Target, a glutathione peroxidase from Basidiomycota: MTSEEIKKKVEDAINDHAIVAFTKSHCPYCKATKKTFEELNKEIHVVELDQCEDGAEIQAYLKTKTGQGTVPNIFIHQNHIGGNSDLQKLKEEGELLKMFH

Starting antibody Fv: VH: EVKLVESGGGLVQPGGSLSLSCAASGFTFSHYAMTWVRQPPGKALEWLALIRNKGLGETTEYSASVKGRFTISRDNSQSILYLQMNALRAEDSATYYCTRRQSLVIPSGYWGQGTTLTVSS VL: DIQMTQSPASLSVSVGETVTITCRATKNIHRYLAWYQQKQGRSPQLLVYAASNLADGVPSRFSGSGSGTQFSLRINSLQSEDFGNYYCQHAGLFTWTFGGGTKLEIK

Predicted structure:
Amino acid sequence: MTSEEIKKKVEDAINDHAIVAFTKSHCPYCKATKKTFEELNKEIHVVELDQCEDGAEIQAYLKTKTGQGTVPNIFIHQNHIGGNSDLQKLKEEGELLKMFH
Amino acid sequence: EVKLVESGGGLVQPGGSLSLSCAASGFTFSHYAMTWVRQPPGKALEWLALIRNKGLGETTEYSASVKGRFTISRDNSQSILYLQMNALRAEDSATYYCTRRQSLVIPSGYWGQGTTLTVSS
Amino acid sequence: DIQMTQSPASLSVSVGETVTITCRATKNIHRYLAWYQQKQGRSPQLLVYAASNLADGVPSRFSGSGSGTQFSLRINSLQSEDFGNYYCQHAGLFTWTFGGGTKLEIK
């Protein structure tokens, strides 16, 4: 895919879903992220980068967009949340539920 | 290309009011939190206010120095950020910048050129 | 609230020297710290984000380090174009604070 097609694919995923996580299937931190939203009864849209033919290009675009090149890469209502450690910090501080209004 | 252009600065008497605007282009405005930052002549940068994106309900945060006097707002259809400033004081004299919060880790990734407010009798 | 104490307030150094500017937070802010450069008459420009990541286009002679409450910006082999003001900034979801700034004068 062209760089514009990669950008559009990423932006559409973020725009079209309230909660999006870009992940890899073998990543324990990605599993922890999925578990956290499951416990909150929140549906997430998951893009498994190691299961996509263009996963490396998507990950590179996310680095440019957010400054984060690692997985999981989490968005809630189009806001970049960060990785699993950032998500757990928001949960522990009681701030995560505020993002769901 | 991301572009932010502030306007509306000028000379105001103490106790007066003024509204600043920031025209945004080159990105989907409604998806980003926006902030105002000011800098008095020769002084440090001071964060003033933030308004969250549409997805987070456009909720706002204010610094203690302006809370109750300043109001941040946005018009997502026109891609304009506003700062309504009331009960102005001499210490509000500064250059005012709008900034875009790019991500959790990049709090002010893009800056406008600034607009200058002078509060003087 | 979180306060950021930046030091030194000013520095006068020669081209080619190494400079370190520090920023201290009153609470643990993890890695949520950015550094900005502001040249006279210009808007600030991002140098470092997430404590240690260089923004695009920033020369490799700049580096950031630290976490928690203590952070540093280091400039190796200082160049004449590096003079100006430097600011640290913490931002979380609900709080935002700049440091007091460091004026870097090159001699």

Binder residues carry H: for the heavy chain or L: for the light chain, target residues have no prefix, and numbering is sequential along each chain. Nothing was measured in an assay: all structures and effects on binding were computed predictions.

The site centred on a strand running from Asn79 to Gly82, flanked by loops and helices. The heavy chain covered that strand and the loop before it, and reached Asn15, Lys65 and Thr66. The light chain mainly met a helix bearing Asp86, Lys89 and Leu90. Each trial modified the current lead, initially the starting design.

Trial 1 made H:p.Ser103Asp in CDR-H3, where the serine hydrogen-bonded to the Thr66 backbone and lay against Thr66 and His80. The variant ranked worse. Aspartate kept only the His80 contact, and neighbouring H:Gln102 lost its bond to the Lys65 backbone. A carboxylate cannot donate a hydrogen bond as a hydroxyl can, which probably mattered here.

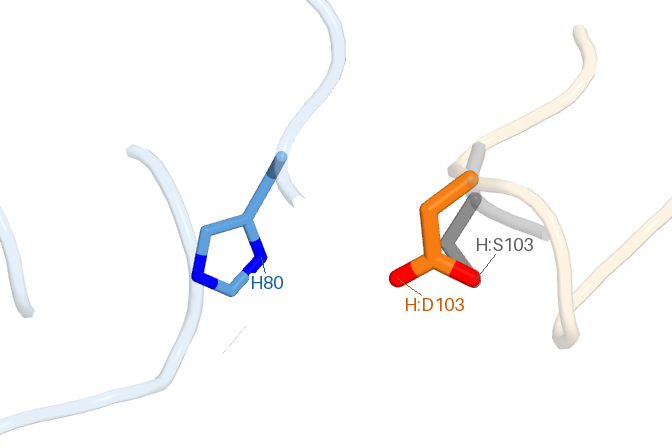
H:p.Ser103Asp beside His80, with the old binder laid onto the new pose, the old side chain gray, the new one orange and the target blue. Dashes in these pictures mark polar contacts in a single prediction; some don't hold up in repeat predictions, and the text doesn't count them.

Trial 2 added a hydroxyl through L:p.Phe94Tyr, at a CDR-L3 ring that rested on Glu95 and Lys98. It ranked lower. Tyrosine hydrogen-bonded to Glu95 but left Lys98, while the bonds from H:Tyr32 to Lys65 and H:Asn53 to Asn79 disappeared. The local gain may have shifted the heavy chain's fit.

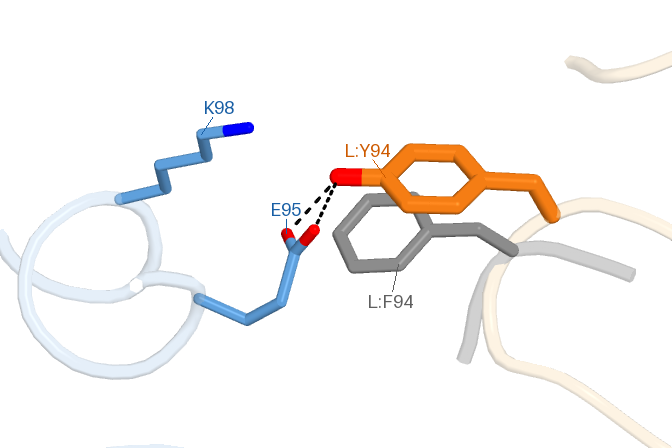
L:p.Phe94Tyr with Glu95 and Lys98.

Trial 3 paired H:p.Leu56Val with L:p.Tyr32Asn. The CDR-H2 leucine touched His77, Asn79 and Met99; the CDR-L1 tyrosine hydrogen-bonded to Asp86 and lay against Asp86 and Lys89. The pair ranked far worse, and no reliable complex was predicted. Both shorter side chains might have fallen short of their partners, but their effects could not be separated.

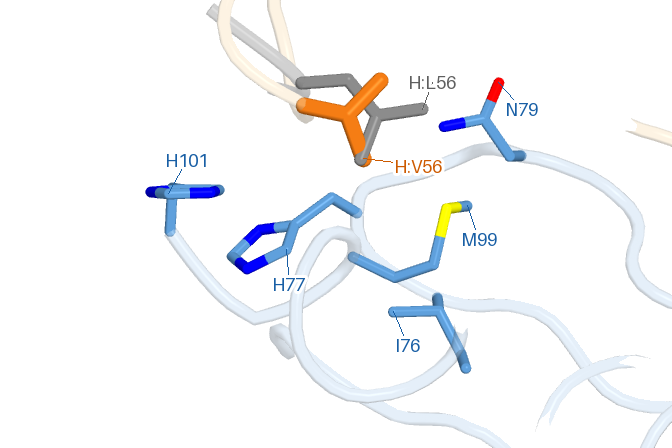
H:p.Leu56Val near His77, Asn79 and Met99.

In trial 4, H:p.Leu56Asn alone replaced the leucine that met His77, Asn79 and Met99. This ranked far lower, with the binder's placement left uncertain. Asparagine is close to leucine in size but polar, suggesting that this patch favored a hydrophobic partner.

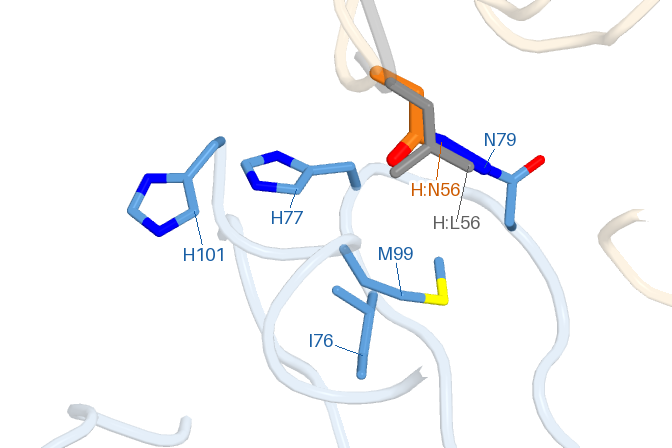
H:p.Leu56Asn near His77, Asn79 and Met99.

Trial 5 combined H:p.Gly55Gln and H:p.Val105Asn. The CDR-H2 glycine hydrogen-bonded through its backbone to His101, and the CDR-H3 valine only grazed Thr66. The design ranked far worse and gave no dependable structure. Crowding by glutamine or the polarity of asparagine could have been responsible.

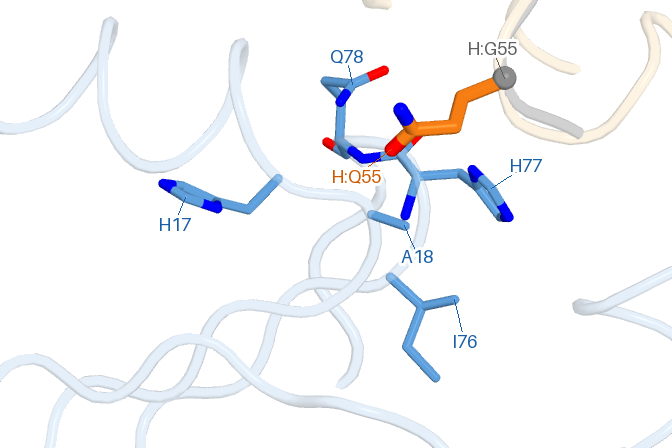
H:p.Gly55Gln, laid onto the earlier pose, near His17, His77 and Gln78.

Trial 6 introduced H:p.Gln102Pro, replacing the CDR-H3 glutamine that hydrogen-bonded to the Lys65 backbone. It ranked far lower, and the antibody could not be placed with confidence. Proline has no hydrogen-bond donor and restricts the backbone, so it may have both removed that bond and reshaped the loop.

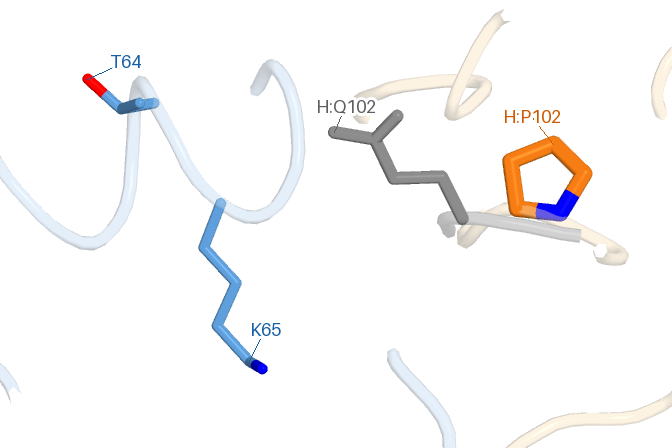
H:p.Gln102Pro, laid onto the earlier pose, with Thr64 and Lys65.

Trial 7 used H:p.Leu56Tyr to put a ring where leucine touched His77, Asn79 and Met99. The substitution ranked worse. Tyrosine retained Met99 and hydrogen-bonded to the Lys98 backbone, but gave up His77 and Asn79. Its ring probably supplied some of the hydrophobic surface that asparagine lacked, though in a less suitable shape than leucine's.

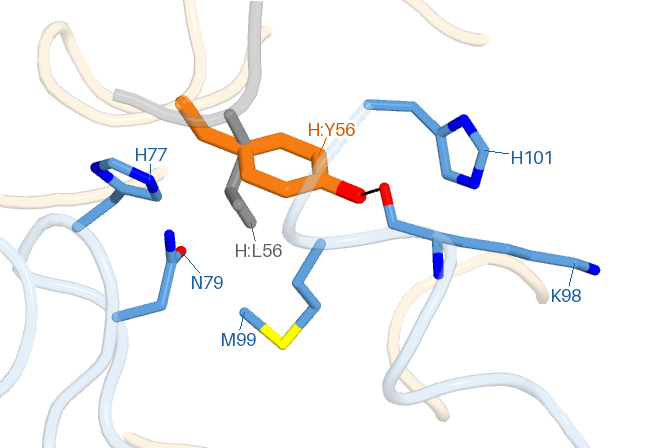
H:p.Leu56Tyr among His77, Asn79, Lys98 and Met99.

Trial 8 changed CDR-H3 with H:p.Ser103Glu and H:p.Ile106Phe. Serine bonded to the Thr66 backbone and touched His80, while isoleucine brushed Thr66 and Gly67. Together they ranked far lower, leaving no trustworthy contacts to inspect. Glutamate may have shared aspartate's difficulty, although the bulky phenylalanine could also have interfered.

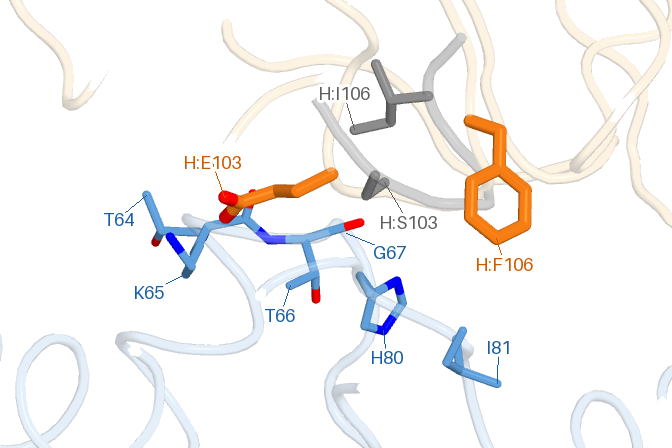
H:p.Ser103Glu and H:p.Ile106Phe, laid onto the earlier pose, near Thr66, Gly67 and His80.

In trial 9, L:p.Tyr32Glu replaced the ring that lay against Lys89 and hydrogen-bonded to Asp86. The variant ranked far worse and had no clear predicted binding mode. A likely reason was that it removed a broad packing surface while setting a negative charge beside Asp86.

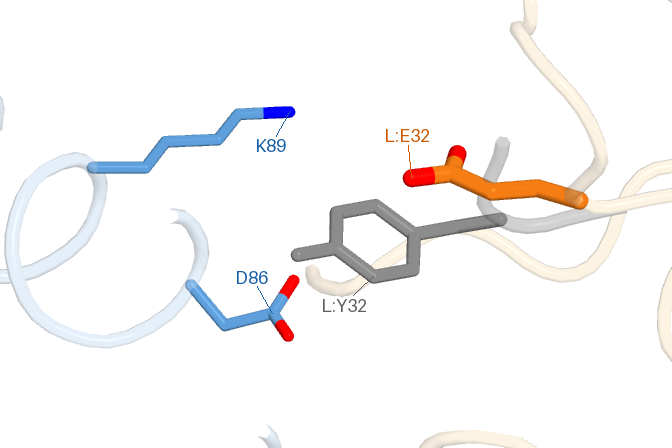
L:p.Tyr32Glu with Asp86 and Lys89.

Trial 10 joined L:p.Tyr32Phe to L:p.Asn53Gln. The tyrosine engaged Asp86 and Lys89, whereas the CDR-L2 asparagine had no consistent target contact. This design ranked far lower, without a reliable pose. Loss of the hydroxyl that bonded to Asp86 was a plausible cause, but an indirect effect of the glutamine could not be excluded.

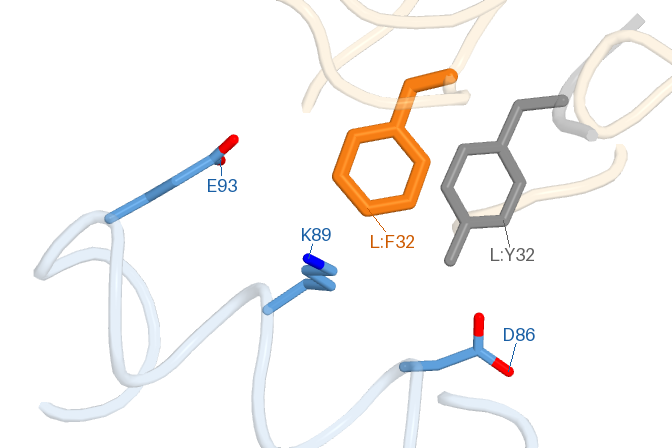
L:p.Tyr32Phe with Asp86, Lys89 and Glu93.

Trial 11 made H:p.Gly55Ala at the CDR-H2 glycine whose backbone bonded to His101. It ranked better and became the current lead. Alanine rested against His77; the His101 bond was gone, and H:Leu56 no longer touched Asn79. The methyl group probably added useful packing, and it may also have steadied the loop, since alanine allows fewer backbone conformations than glycine.

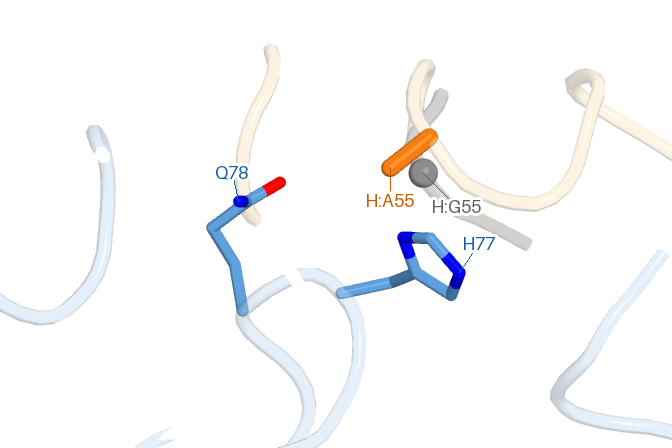
H:p.Gly55Ala beside His77 and Gln78.

With H:Ala55 in place, trial 12 combined H:p.Leu56Ala and H:p.Leu104Tyr. H:Leu56 touched His77 and Met99. H:Leu104, in CDR-H3, sat against His80, Ile81 and Asp86 and bonded to His80 through its backbone. The combination ranked far worse, and its docking was uncertain. Alanine may have left a gap, or tyrosine may have crowded the strand.

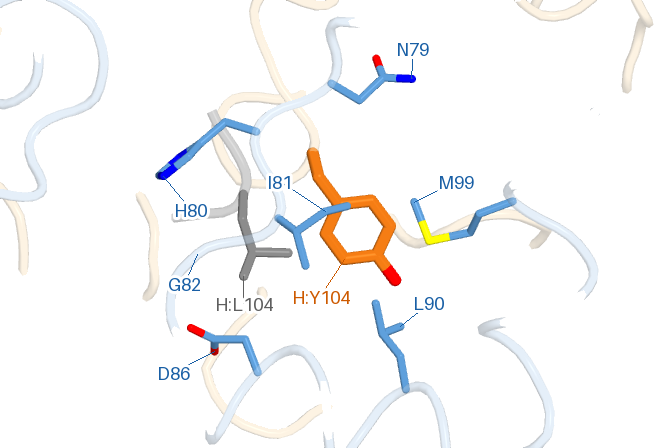
H:p.Leu104Tyr near His80, Ile81, Asp86 and Leu90.

Trial 13 tested H:p.Leu104Pro with L:p.Leu33Val. The heavy-chain leucine met His80, Ile81 and Asp86, while the CDR-L1 leucine made no lasting target contact. The result ranked far lower and yielded no convincing complex. Proline might have disrupted the backbone bond to His80, though neither substitution was tested alone.

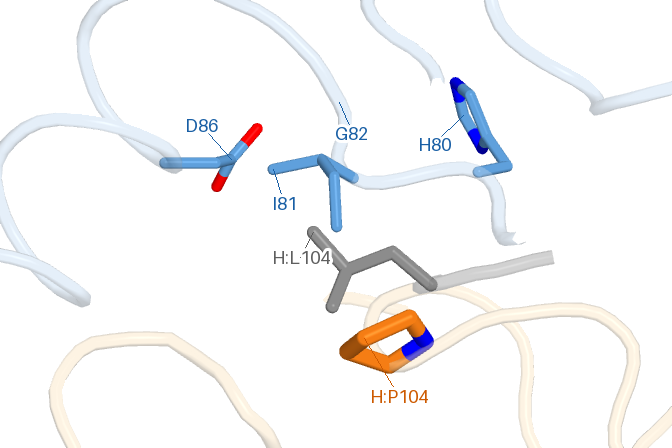
H:p.Leu104Pro with His80, Ile81, Gly82 and Asp86.

Trial 14 brought together H:p.Glu58Asp and L:p.Phe94Trp. The CDR-H2 glutamate had no regular partner on the target, and the phenylalanine touched Glu95 and Lys98. The pair ranked far higher, and both substitutions joined H:Ala55 in the current lead.

Tryptophan lay against Asn79 instead, while aspartate still made no persistent contact. H:Asn53 gained a hydrogen bond to Gln78, H:Val105 settled against Gly67 and H:Ile106 against Thr66, although H:Gln102 lost a bond to the Thr64 backbone. The larger ring may have seated the antibody better around the strand, but aspartate could have contributed by reshaping CDR-H2.

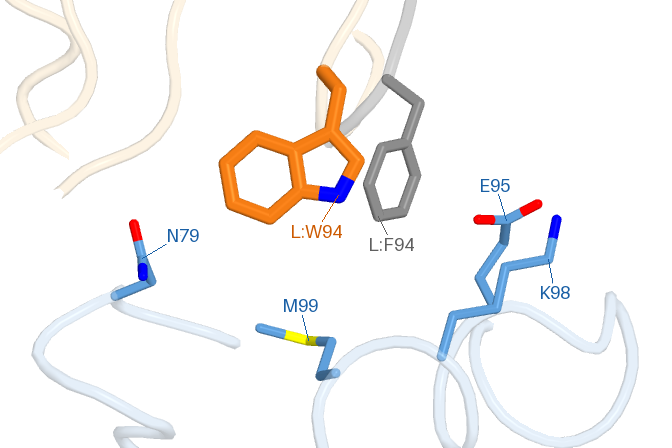
L:p.Phe94Trp with Asn79, Glu95, Lys98 and Met99.

Trial 15 applied H:p.Val105Thr to the valine now resting on Gly67. It ranked worse than the current lead. Threonine touched Asp86 instead, and H:Leu104 gained a backbone-to-backbone bond with His80, but H:Ser103 lost its hold on Thr66 and H:Asn53 its bond to Gln78. Despite the similar shape, the added polarity seemed to draw CDR-H3 away from Thr66.

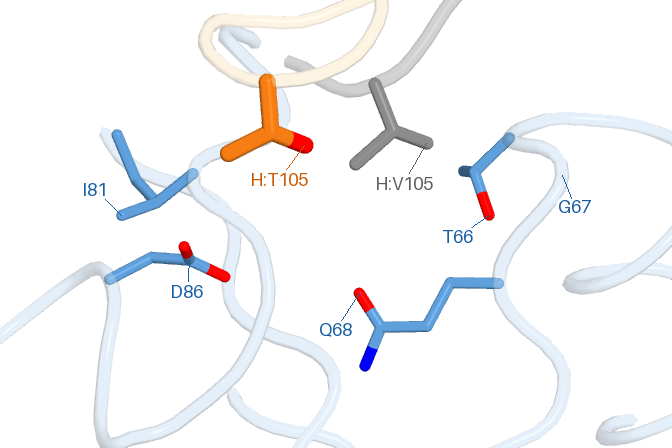
H:p.Val105Thr near Thr66, Gly67 and Asp86.

In trial 16, H:p.His31Asp replaced the CDR-H1 histidine that hydrogen-bonded to Asn15 and lay against Asn15 and Gln78. The variant ranked far lower, with no well-defined placement. A short, charged aspartate probably could not reproduce the ring's reach and packing.

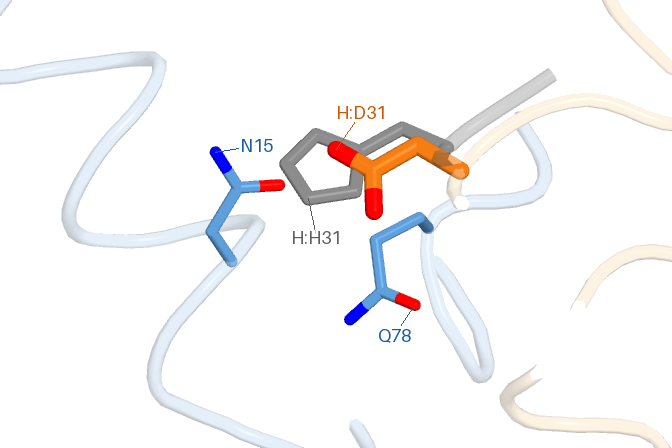
H:p.His31Asp with Asn15 and Gln78.

Trial 17 paired H:p.Ser103His with L:p.Arg31His. Serine bonded to the Thr66 backbone and touched His80, and the CDR-L1 arginine formed a salt bridge with Asp86. This ranked far worse. H:His103 still touched Thr66 and His80 but bonded to the Lys65 backbone instead. L:His31 touched Lys89 and offered Asp86 a hydrogen bond in place of the salt bridge. Elsewhere, H:Tyr32 lost its bond to Lys65, and H:Asn53 those to Gln78 and Asn79. Extra bulk in CDR-H3, lost charge pairing or both could have explained the fall.

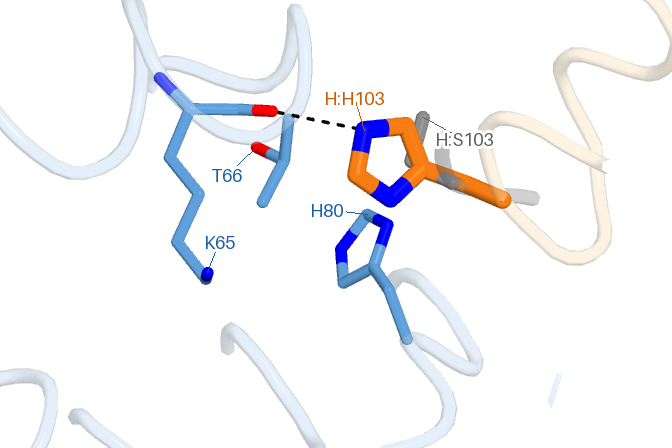
H:p.Ser103His with Lys65, Thr66 and His80.

Trial 18 made H:p.Leu56Arg at the leucine lying against His77 and Met99. It ranked far lower, and no reliable arrangement emerged. The long, charged side chain presumably suited this patch poorly, in keeping with the result for polar asparagine.

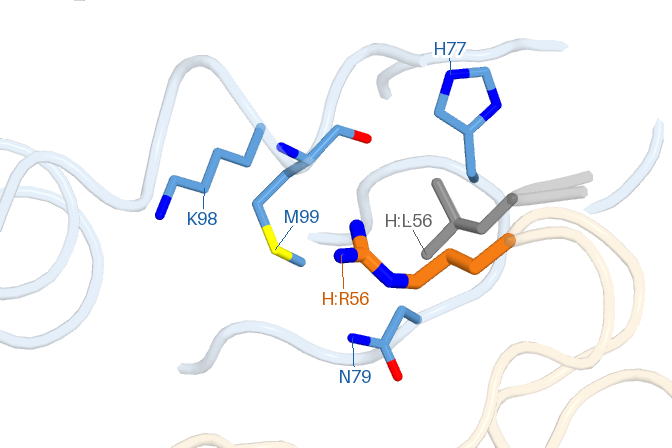
H:p.Leu56Arg near His77, Asn79, Lys98 and Met99.

The best design overall came from trial 14 and carried H:p.Gly55Ala, H:p.Glu58Asp and L:p.Phe94Trp. It ranked far better than the start, and its interface was predicted with confidence.

Final Fv: VH: EVKLVESGGGLVQPGGSLSLSCAASGFTFSHYAMTWVRQPPGKALEWLALIRNKALGDTTEYSASVKGRFTISRDNSQSILYLQMNALRAEDSATYYCTRRQSLVIPSGYWGQGTTLTVSS VL: DIQMTQSPASLSVSVGETVTITCRATKNIHRYLAWYQQKQGRSPQLLVYAASNLADGVPSRFSGSGSGTQFSLRINSLQSEDFGNYYCQHAGLWTWTFGGGTKLEIK

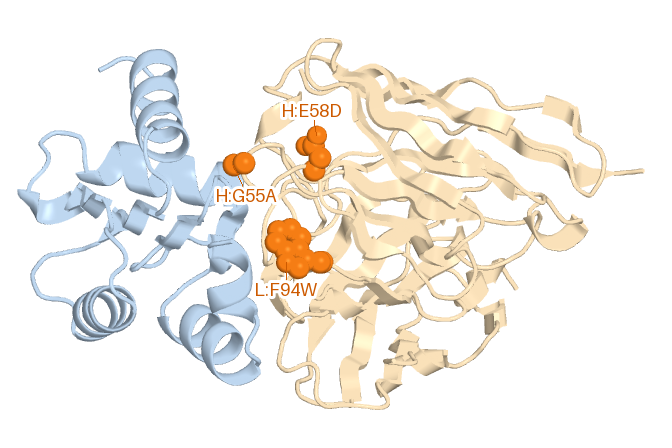
The whole final complex, with the target pale blue, the binder pale orange and the side chains that differ from the start as orange spheres.

The predictions favored a CDR-H3 fitted closely to the target's Lys65 to Gly67 stretch and central strand. That meant hydrogen-bonding side chains at H:Gln102 and H:Ser103, the latter small and neutral, followed by aliphatic ones at H:Leu104, H:Val105 and H:Ile106. At Asp86 they favored the positive charge of L:Arg31 and the hydroxyl-bearing ring of L:Tyr32. Around His77 to Asn79, they favored a small methyl group at H:Ala55, a medium-sized hydrophobic side chain at H:Leu56, and polar partners at H:Asn53 and H:His31, which also reached Asn15. The large ring of L:Trp94 covered Asn79, though its predicted benefit was seen only together with H:Asp58.

The substitutions to avoid, on these predictions, were acids at H:His31, H:Ser103 or L:Tyr32, proline at H:Gln102, and polar replacements for H:Leu56 or H:Val105. A new hydrogen bond was not enough when it came at the expense of established contacts, as with tyrosine at H:56 or L:94.